Editing a minibinder against a Psychrobacter Dps protein

A tryptophan near the target's C-terminus was the site's most distinctive residue, sharing a helix with a methionine and a lysine. The target was a Dps family protein from an unclassified Psychrobacter, and the binder had 63 residues and two helices. All structures and outcomes below were computed, and none was measured.

Target sequence: MTTNQIGLETKDMSSVIEKLNDLLSSYHIFYINVRGYHWNVKGEHFFSLHVKFEELYTALQLQIDEIAERILTLGGTPLHAYSDFAQHSSIKEDKNVFDGRKCVEGLVNGLQELIKEQREVAEAAEAVEDQGSSDLVTEYVQEQEKLIWMYNAFLG

Starting binder: SDDAREEVRELWDEWDDLADQFFENVRENGDDDGDDYEEADRELRREQDEIWERMEEIYEEAN

This is the structural model for those sequences.
């Protein structure tokens, strides 16, 4: 008789765990990109964007913890090394971005990539009846779609 | 819709104008020590939160 510690059937969760670790990696790379935007943005939009970048990376930090906890709940091990994050992330490091519009473009591109990955997590989770993982990432997608809509209005 | 996007764009303009006004006020009427700047930053953030809430309402109405 095999069940994991939260009573789930012993289905093969390895695909969901792998995709959550890829997502966790993308979140970390995006997180440091947004922190870089926050620190380095210059010019006419500094005061207006500075606070939004801080709010975003603060939310990302909380979401990172939630993703890692989900991996642990499924019996996996969250990735926890910078080299692993860089290797598994679908988001690339965005260095030396100082222009506010370029920062917002990078922010929108990163959110679009997270949404794509989270849809893939949801599909994998549904295949093994892991509603907890599917619900988690669906909540992130809904908020991130709103953010993209707002920032596209900024970009005009 | 084009109307909703334009309204949010105008709120982004208000956001920018508010930030510029607060920064200019600190430069003209205070000094740039930490206390005056920190108070202006807190008040700016509070007012910007209200603008963001309005943007969210427009989003919900349009979507």
């Amino acid at each position: 008789m095999t069940t994991n510690q939260i009573g789930l059937e012993t289905k093969d969760m390895s695909s969901v765990i792998e995709k959550l670790n890829d997502l966790l990696s993308s979140y970390h790379i995006f997180y440091i990109n947004v922190r870089g935007y926050h620190w380095n943005v210059k010019g006419e939009h500094f005061f207006s964007l500075h606070v939004k970048f801080e709010e975003l990376y603060t939310a990302l930090q909380l979401q990172i913890d939630e993703i890692a906890e989900r991996i642990l709940t499924l019996g996996g091990t969250p990735l926890h090394a910078y080299s692993d994050f860089a290797q598994h992330s679908s988001i690339k490091e965005d260095k030396n971005v100082f222009d506010g519009r370029k920062c917002v473009e990078g922010l929108v591109n990163g959110l679009q990539e997270l949404i794509k990955e989270q849809r893939e997590v949801a599909e994998a989770a549904e295949a093994v009846e892991d509603q907890g993982s599917s619900d988690l990432v669906t909540e992130y997608v809904q908020e991130q779609e709103k953010l993209i809509w707002m920032y596209n209005a900024f970009l005009g | 819709s084009d109307d909703a996007r334009e309204e949010v764009r105008e709120l982004w303009d208000e956001w920018d104008d508010l930030a510029d006004q607060f920064f200019e006020n600190v430069r003209e009427n205070g000094d740039d020590d930490g206390d005056d700047y920190e108070e202006a930053d807190r008040e700016l953030r509070r007012e910007q939160d209200e603008i963001w809430e309005r943007m969210e309402e427009i989003y919900e109405e349009a979507n």

Each step edited the current lead, the best binder up to that point.

Step 1. R45E+D49S+E56Q changed charges on the binder's second helix. Arg45 had formed a salt bridge with target Glu54, and Asp49 had sat near target Glu55. Glu56 had paired with target Lys146 and touched Met150, close to the like-charged Glu143. The variant appeared in the prediction to underperform the current lead. Positions 45 and 49 lost steady contact, while Gln56 kept Met150 and hydrogen-bonded to Lys146. Losing the salt bridges probably outweighed any relief from repulsion.

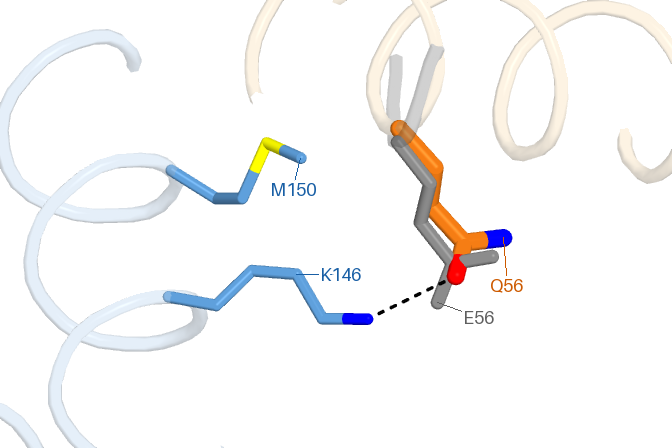
E56Q beside target Lys146 and Met150, with the old side chain gray, the new one orange and target residues blue. Each close-up shows one of several predicted models, with close polar atoms joined by dashes; the text follows the consensus of the predictions, so the two can differ.

Step 2. F23Y+D49R+M55D altered binder Phe23, which lay against target Phe47, Asp49, near target Glu55, and Met55, which rested on target Met150. With these edits, predicted binding was much poorer. No reliable pose emerged. A carboxylate against methionine was a plausible cause, since burying an unpaired charge is costly.

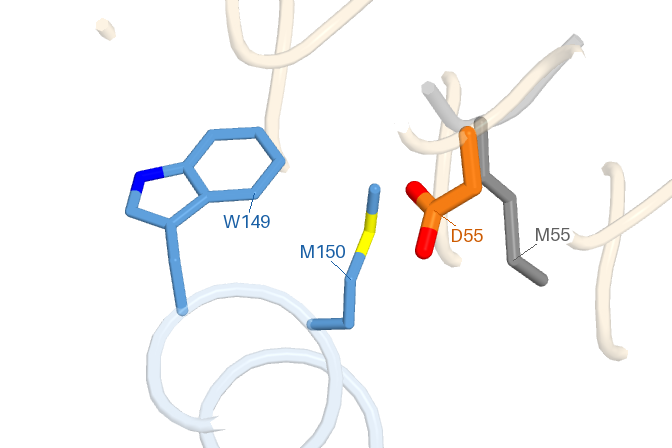
M55D with target Trp149 and Met150, the variant overlaid on the earlier pose.

Step 3. F23L+M55R revisited the binder's contacts with target Phe47 and Met150. The model expected binding to fall sharply. Again the binder could not be placed with confidence. Both charges tried at 55 had fared badly, suggesting a need for a nonpolar side chain, although Phe23 had also changed each time.

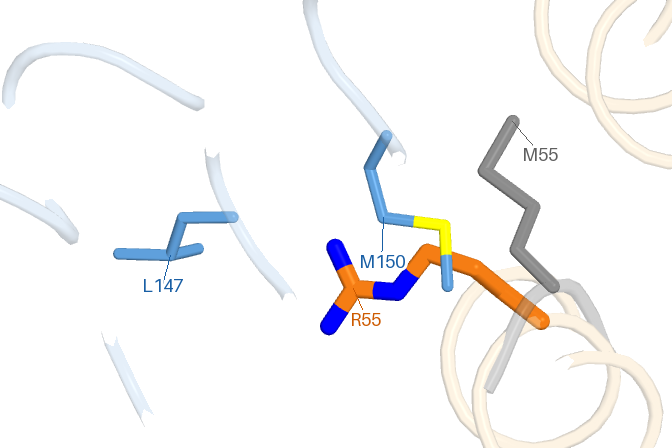
M55R with target Leu147 and Met150.

Step 4. D16E+E56D lengthened binder Asp16, which hydrogen-bonded to target His45 and Ser48, and shortened Glu56, beside target Lys146 and Met150. Predicted binding was impaired. Glu16 kept the hydrogen bonds and added packing, while Asp56 kept the salt bridge but no longer reached Met150. That lost reach may have mattered, though neither edit was tested alone.

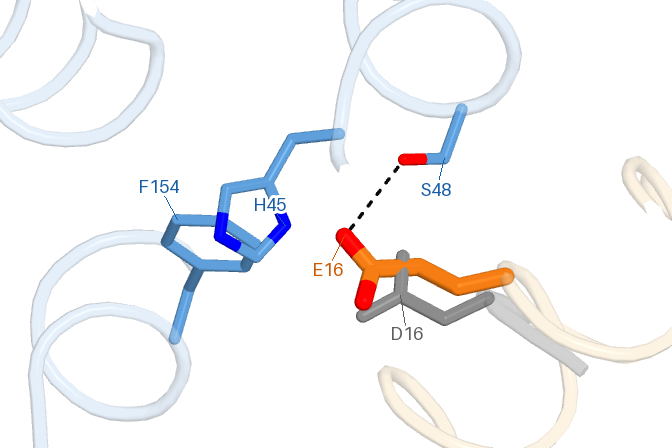
D16E with target His45, Ser48 and Phe154.

Step 5. L44A+D49E trimmed binder Leu44, which had no steady target contact, and extended Asp49, near target Glu55. The variant ranked alongside the current lead in predicted binding and was not kept. Neither new residue engaged the target consistently, so moving the charge away from Glu55 seemed to gain little.

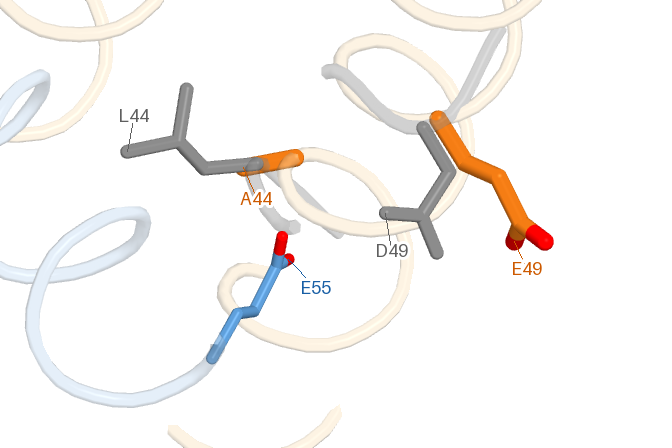
D49E and L44A with target Glu55.

Step 6. W15M+E24D edited the first helix. Binder Trp15 had covered target Ser48, Val51 and Lys52 and hydrogen-bonded to the Ser48 backbone, whereas Glu24 had no lasting contact. The variant appeared in the model to outbind the current lead and replaced it. Met15 retained only packing on Ser48 and Lys52, and Asp24 stayed free. Binder Arg9 now packed against target Phe154 and Asp16 against His45, although Ala19 left Ser48. A slimmer, flexible side chain at 15 may have let the helix settle better.

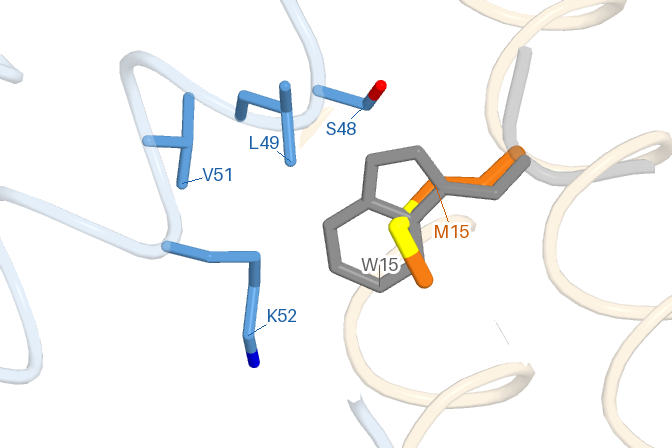
W15M with target Ser48, Leu49, Val51 and Lys52.

Step 7. L44I+Q48L+Y59D changed the binder's unengaged Leu44, Gln48, which grazed target Ser48 and Val51, and Tyr59, which lay across target Lys146, Trp149 and Met150. With these edits, binding was predicted to be poorer. The binder adopted another pose, with Ile44 and Leu48 on target Trp149 and Asp59 over by target His45, Phe47 and Ser48. Replacing an aromatic ring with a small acid probably removed an anchor of the original arrangement.

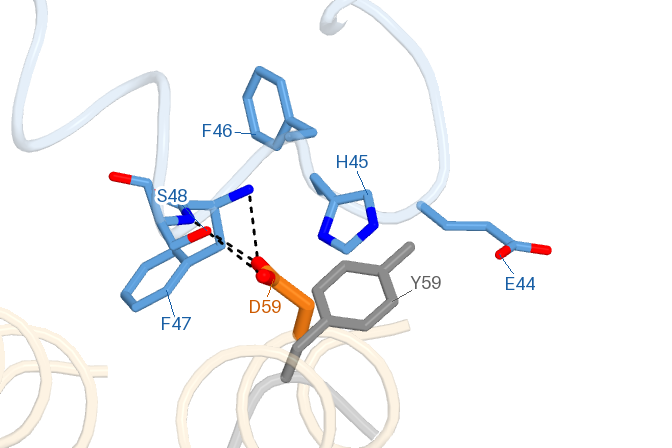
Y59D with target His45, Phe47 and Ser48, the old binder overlaid on the new pose.

Step 8. A4T+R5Y enlarged or reshaped binder Ala4 and Arg5, both against target Trp149. The model expected binding to fall. Thr4 stayed on Trp149, but Tyr5 moved to target Ala153 and Gly156, hydrogen-bonding to the latter's backbone. Binder Arg9 came off target Phe154. The added bulk may have displaced this end of the helix.

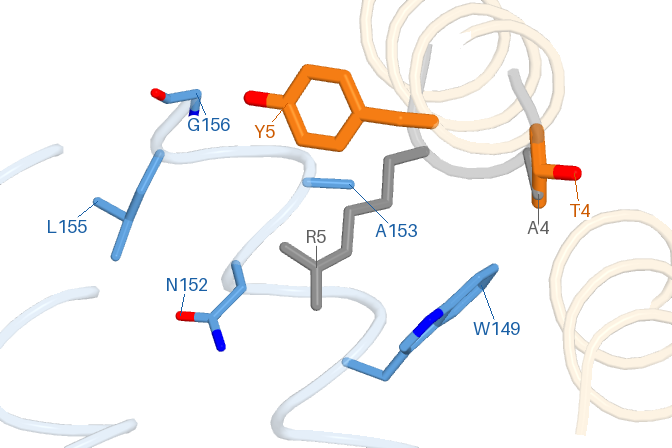
R5Y and A4T with target Trp149, Ala153 and Gly156.

Step 9. V8A+Q48L shrank binder Val8, which touched target Trp149 and Ala153, and replaced Gln48, at the fringe of target Ser48 and Val51. Predicted binding improved, and this became the current lead. Ala8 kept Trp149, and Leu48 settled on Val51. Binder Trp12 gained target Ala153 and Trp52 gained Tyr151, while Met15 left Ser48. Leucine likely suited the nonpolar valine, and alanine may have allowed a closer approach. Leu48's poor showing in step 7 had come with Y59D and another pose.

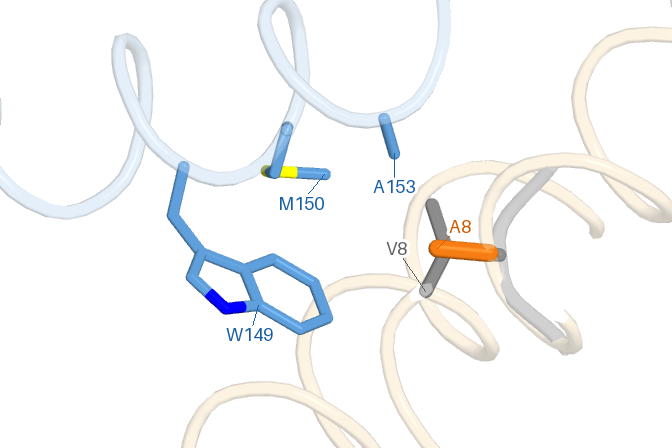
V8A with target Trp149, Met150 and Ala153.

Step 10. F23Y+L48I made conservative changes to the binder residues on target Phe47 and Val51. The variant's predicted binding ranked level with the current lead, which stayed. Tyr23 and Ile48 kept the same partners. Tyrosine thus seemed acceptable at 23, pointing to the other edits in step 2.

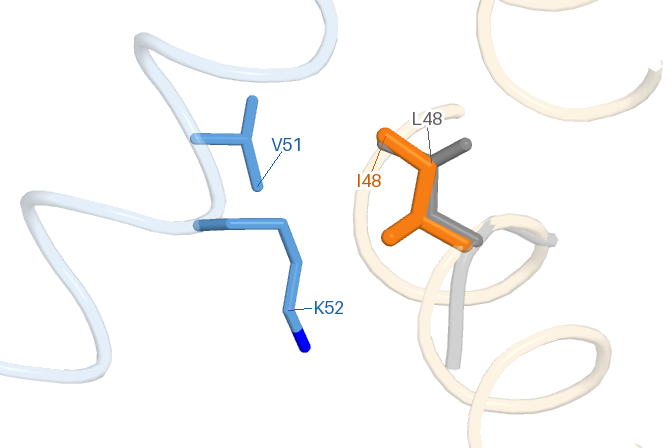
L48I with target Val51 and Lys52.

Step 11. R5V+I51V replaced binder Arg5, by now only brushing target Trp149, Asn152 and Ala153, and Ile51, which had no steady contact. In the model the variant appeared to match the current lead and was set aside. Val5 packed on Trp149 and Ala153, and binder Val51 stayed clear. The extra packing brought no evident benefit.

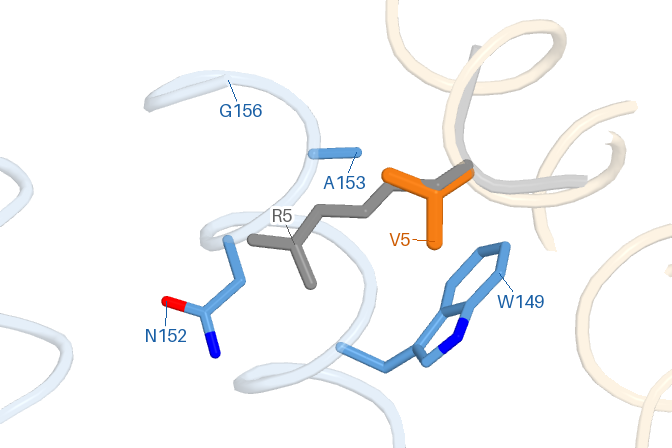
R5V with target Trp149, Asn152 and Ala153.

Step 12. R27L+Y59I changed binder Arg27, which did not engage the target, and Tyr59, on target Lys146 and Trp149. With this pair, binding was predicted to be much poorer. Leu27 stayed free, and Ile59 touched both old partners plus Met150, but binder Glu56 lost its packing and salt bridge with Lys146. The flat tyrosine ring may have held that lysine in position as a branched side chain could not.

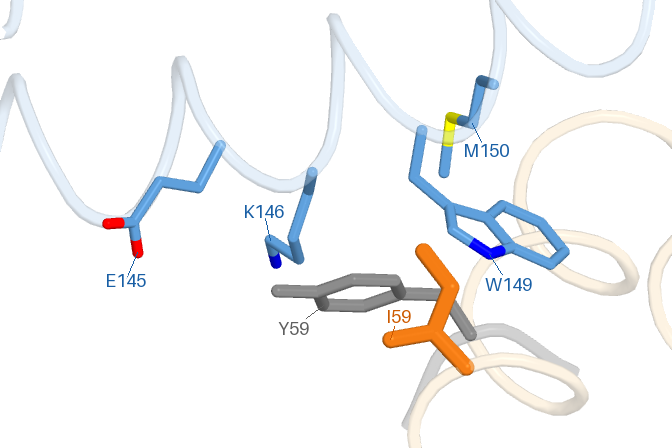
Y59I with target Lys146, Trp149 and Met150.

Step 13. L44A+Y59W shortened the binder's unengaged Leu44 and enlarged the ring on target Lys146 and Trp149. The model expected binding to drop steeply. It found no dependable pose. Since L44A had been tolerated in step 5, Trp59 was the likelier cause, suggesting that ring size and shape mattered as well as aromaticity.

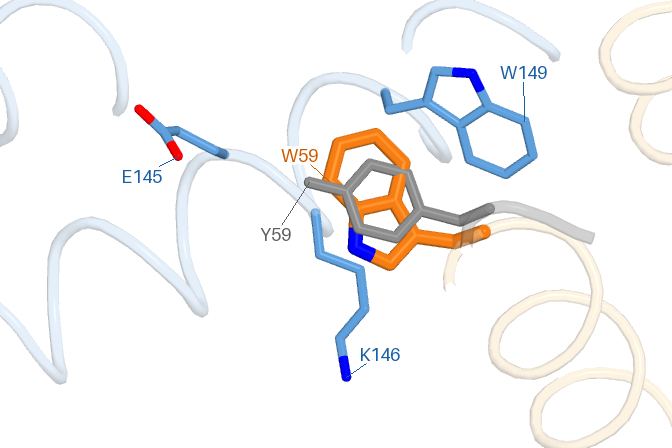
Y59W with target Glu145, Lys146 and Trp149.

Step 14. A19G+R45L+D49E altered binder Ala19, on target Phe47 and Ser48, Arg45, which touched target Val51 and paired with Glu54, and Asp49, near target Glu55. Predicted binding improved, and the variant became the current lead. Gly19 only skimmed Phe47, while Leu45 packed on Phe47 and Val51. Glu49 formed a salt bridge with target Lys52, though still near Glu55. Binder Leu18 reached Phe47, Phe23 shifted from Phe47 to Phe46, Met15 regained Ser48, and Trp12 left Lys52. Nonpolar cover plus a new ion pair plausibly repaid the lost Glu54 bridge. D49E had made no such pair in step 5, so its value probably depended on its surroundings.

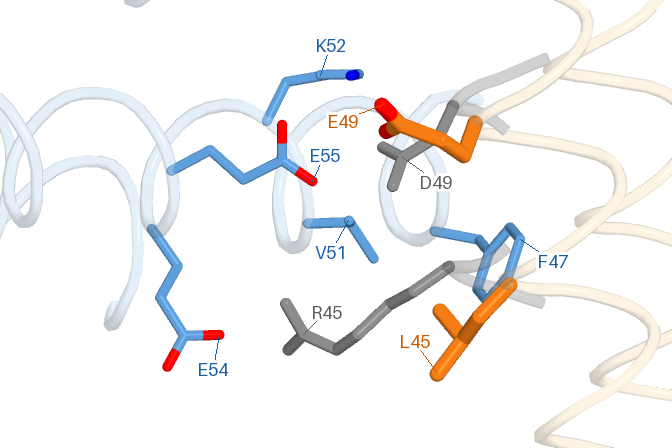
R45L and D49E with target Phe47, Val51, Lys52, Glu54 and Glu55.

Step 15. A40L+L44A+E60D changed binder Ala40, without steady contact, and Leu44 and Glu60, which grazed target Phe47 and Lys146 respectively. The variant ranked alongside the current lead in predicted binding and was not adopted. Leu40 stayed free, Ala44 remained marginal, and Asp60 formed a salt bridge with Lys146. Binder Phe23 took over from Leu45 on Phe47. Another partner for a lysine already paired with Glu56 seemed to add little.

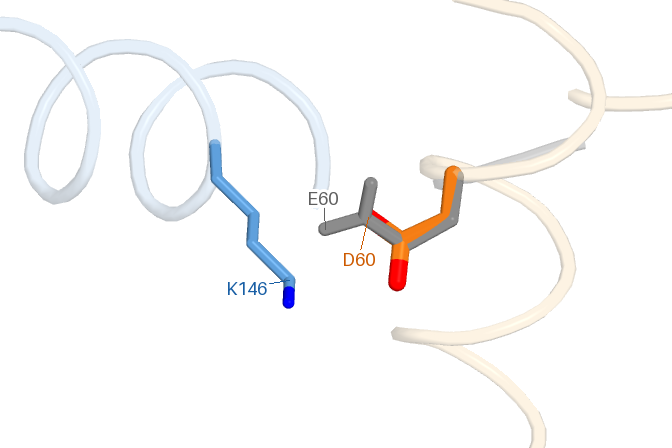
E60D with target Lys146.

Step 16. L44A+E53K trimmed binder Leu44, at the edge of target Phe47, and reversed the charge of the unengaged Glu53. In the prediction it appeared to match the current lead, which was retained. Ala44 touched Phe47, Lys53 found no partner, and binder Phe23 again replaced Leu45 on that ring. Phe47 apparently accepted several nonpolar arrangements.

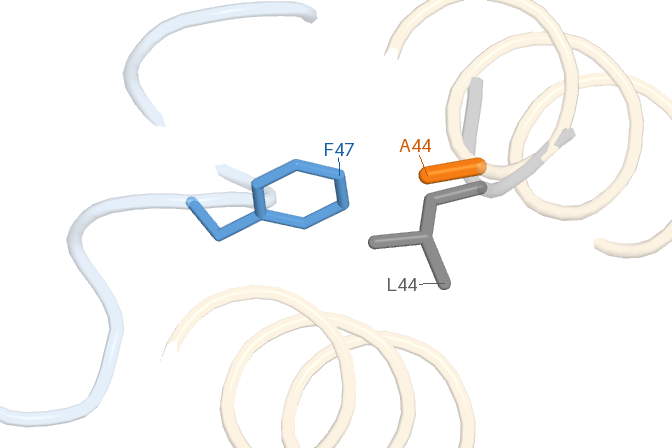
L44A with target Phe47.

Step 17. R9L+M15A+Y59T replaced binder Arg9, in faint contact with target Ala153, Met15, on target Ser48 and Lys52, and Tyr59, on target Lys146 and Trp149. With these edits, predicted binding was far poorer. No trustworthy pose remained to explain why. Removing Tyr59 fitted the earlier pattern, but shortening Met15 could also have contributed.

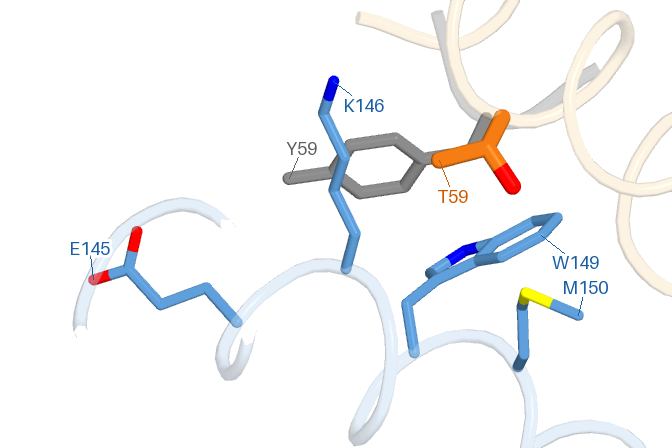
Y59T with target Lys146, Trp149 and Met150.

The best design overall came from step 14 and carried V8A+W15M+A19G+E24D+R45L+Q48L+D49E. Its predicted binding was far better than the start's, and its interface was modelled with confidence.

Final binder: SDDAREEARELWDEMDDLGDQFFDNVRENGDDDGDDYEEADRELLRELEEIWERMEEIYEEAN

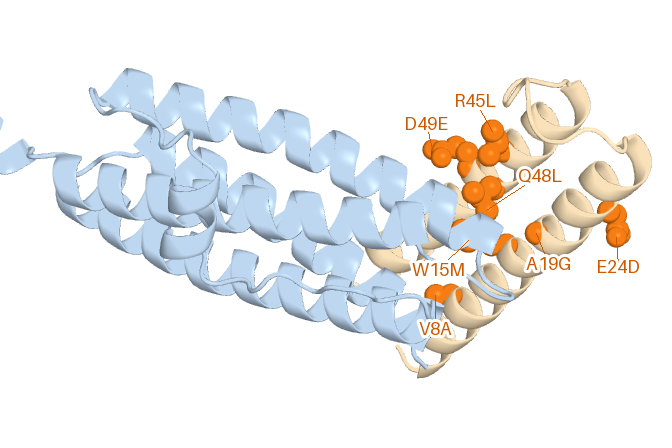
The final complex, with the target pale blue, the binder pale orange and side chains differing from the start as orange spheres.

The predictions favored a binder that covered two largely nonpolar patches. Around target Trp149 and Met150, they favored small residues at binder positions 4 and 8, nonpolar Met55 and Ile58, and especially Tyr59, whose every replacement came in a variant that fared worse. Around target Phe47 and Val51, they favored aliphatic side chains at binder positions 45 and 48, supported by Leu18 and Phe22, with an aromatic ring at 23. Binder Trp12 and Trp52, never edited, lay between the patches against target Tyr151 and its neighbors, and methionine appeared preferable to tryptophan at binder position 15.

The favored polar contacts were binder Asp16 with target His45 and Ser48, Glu49 with target Lys52, and Glu56, long enough to reach both target Lys146 and Met150. The predictions argued against a charge at binder position 55, extra bulk at 4 and 5 together, and exchanging Tyr59 even for another hydrophobic residue. Because edits always came in groups, these preferences remained inferences.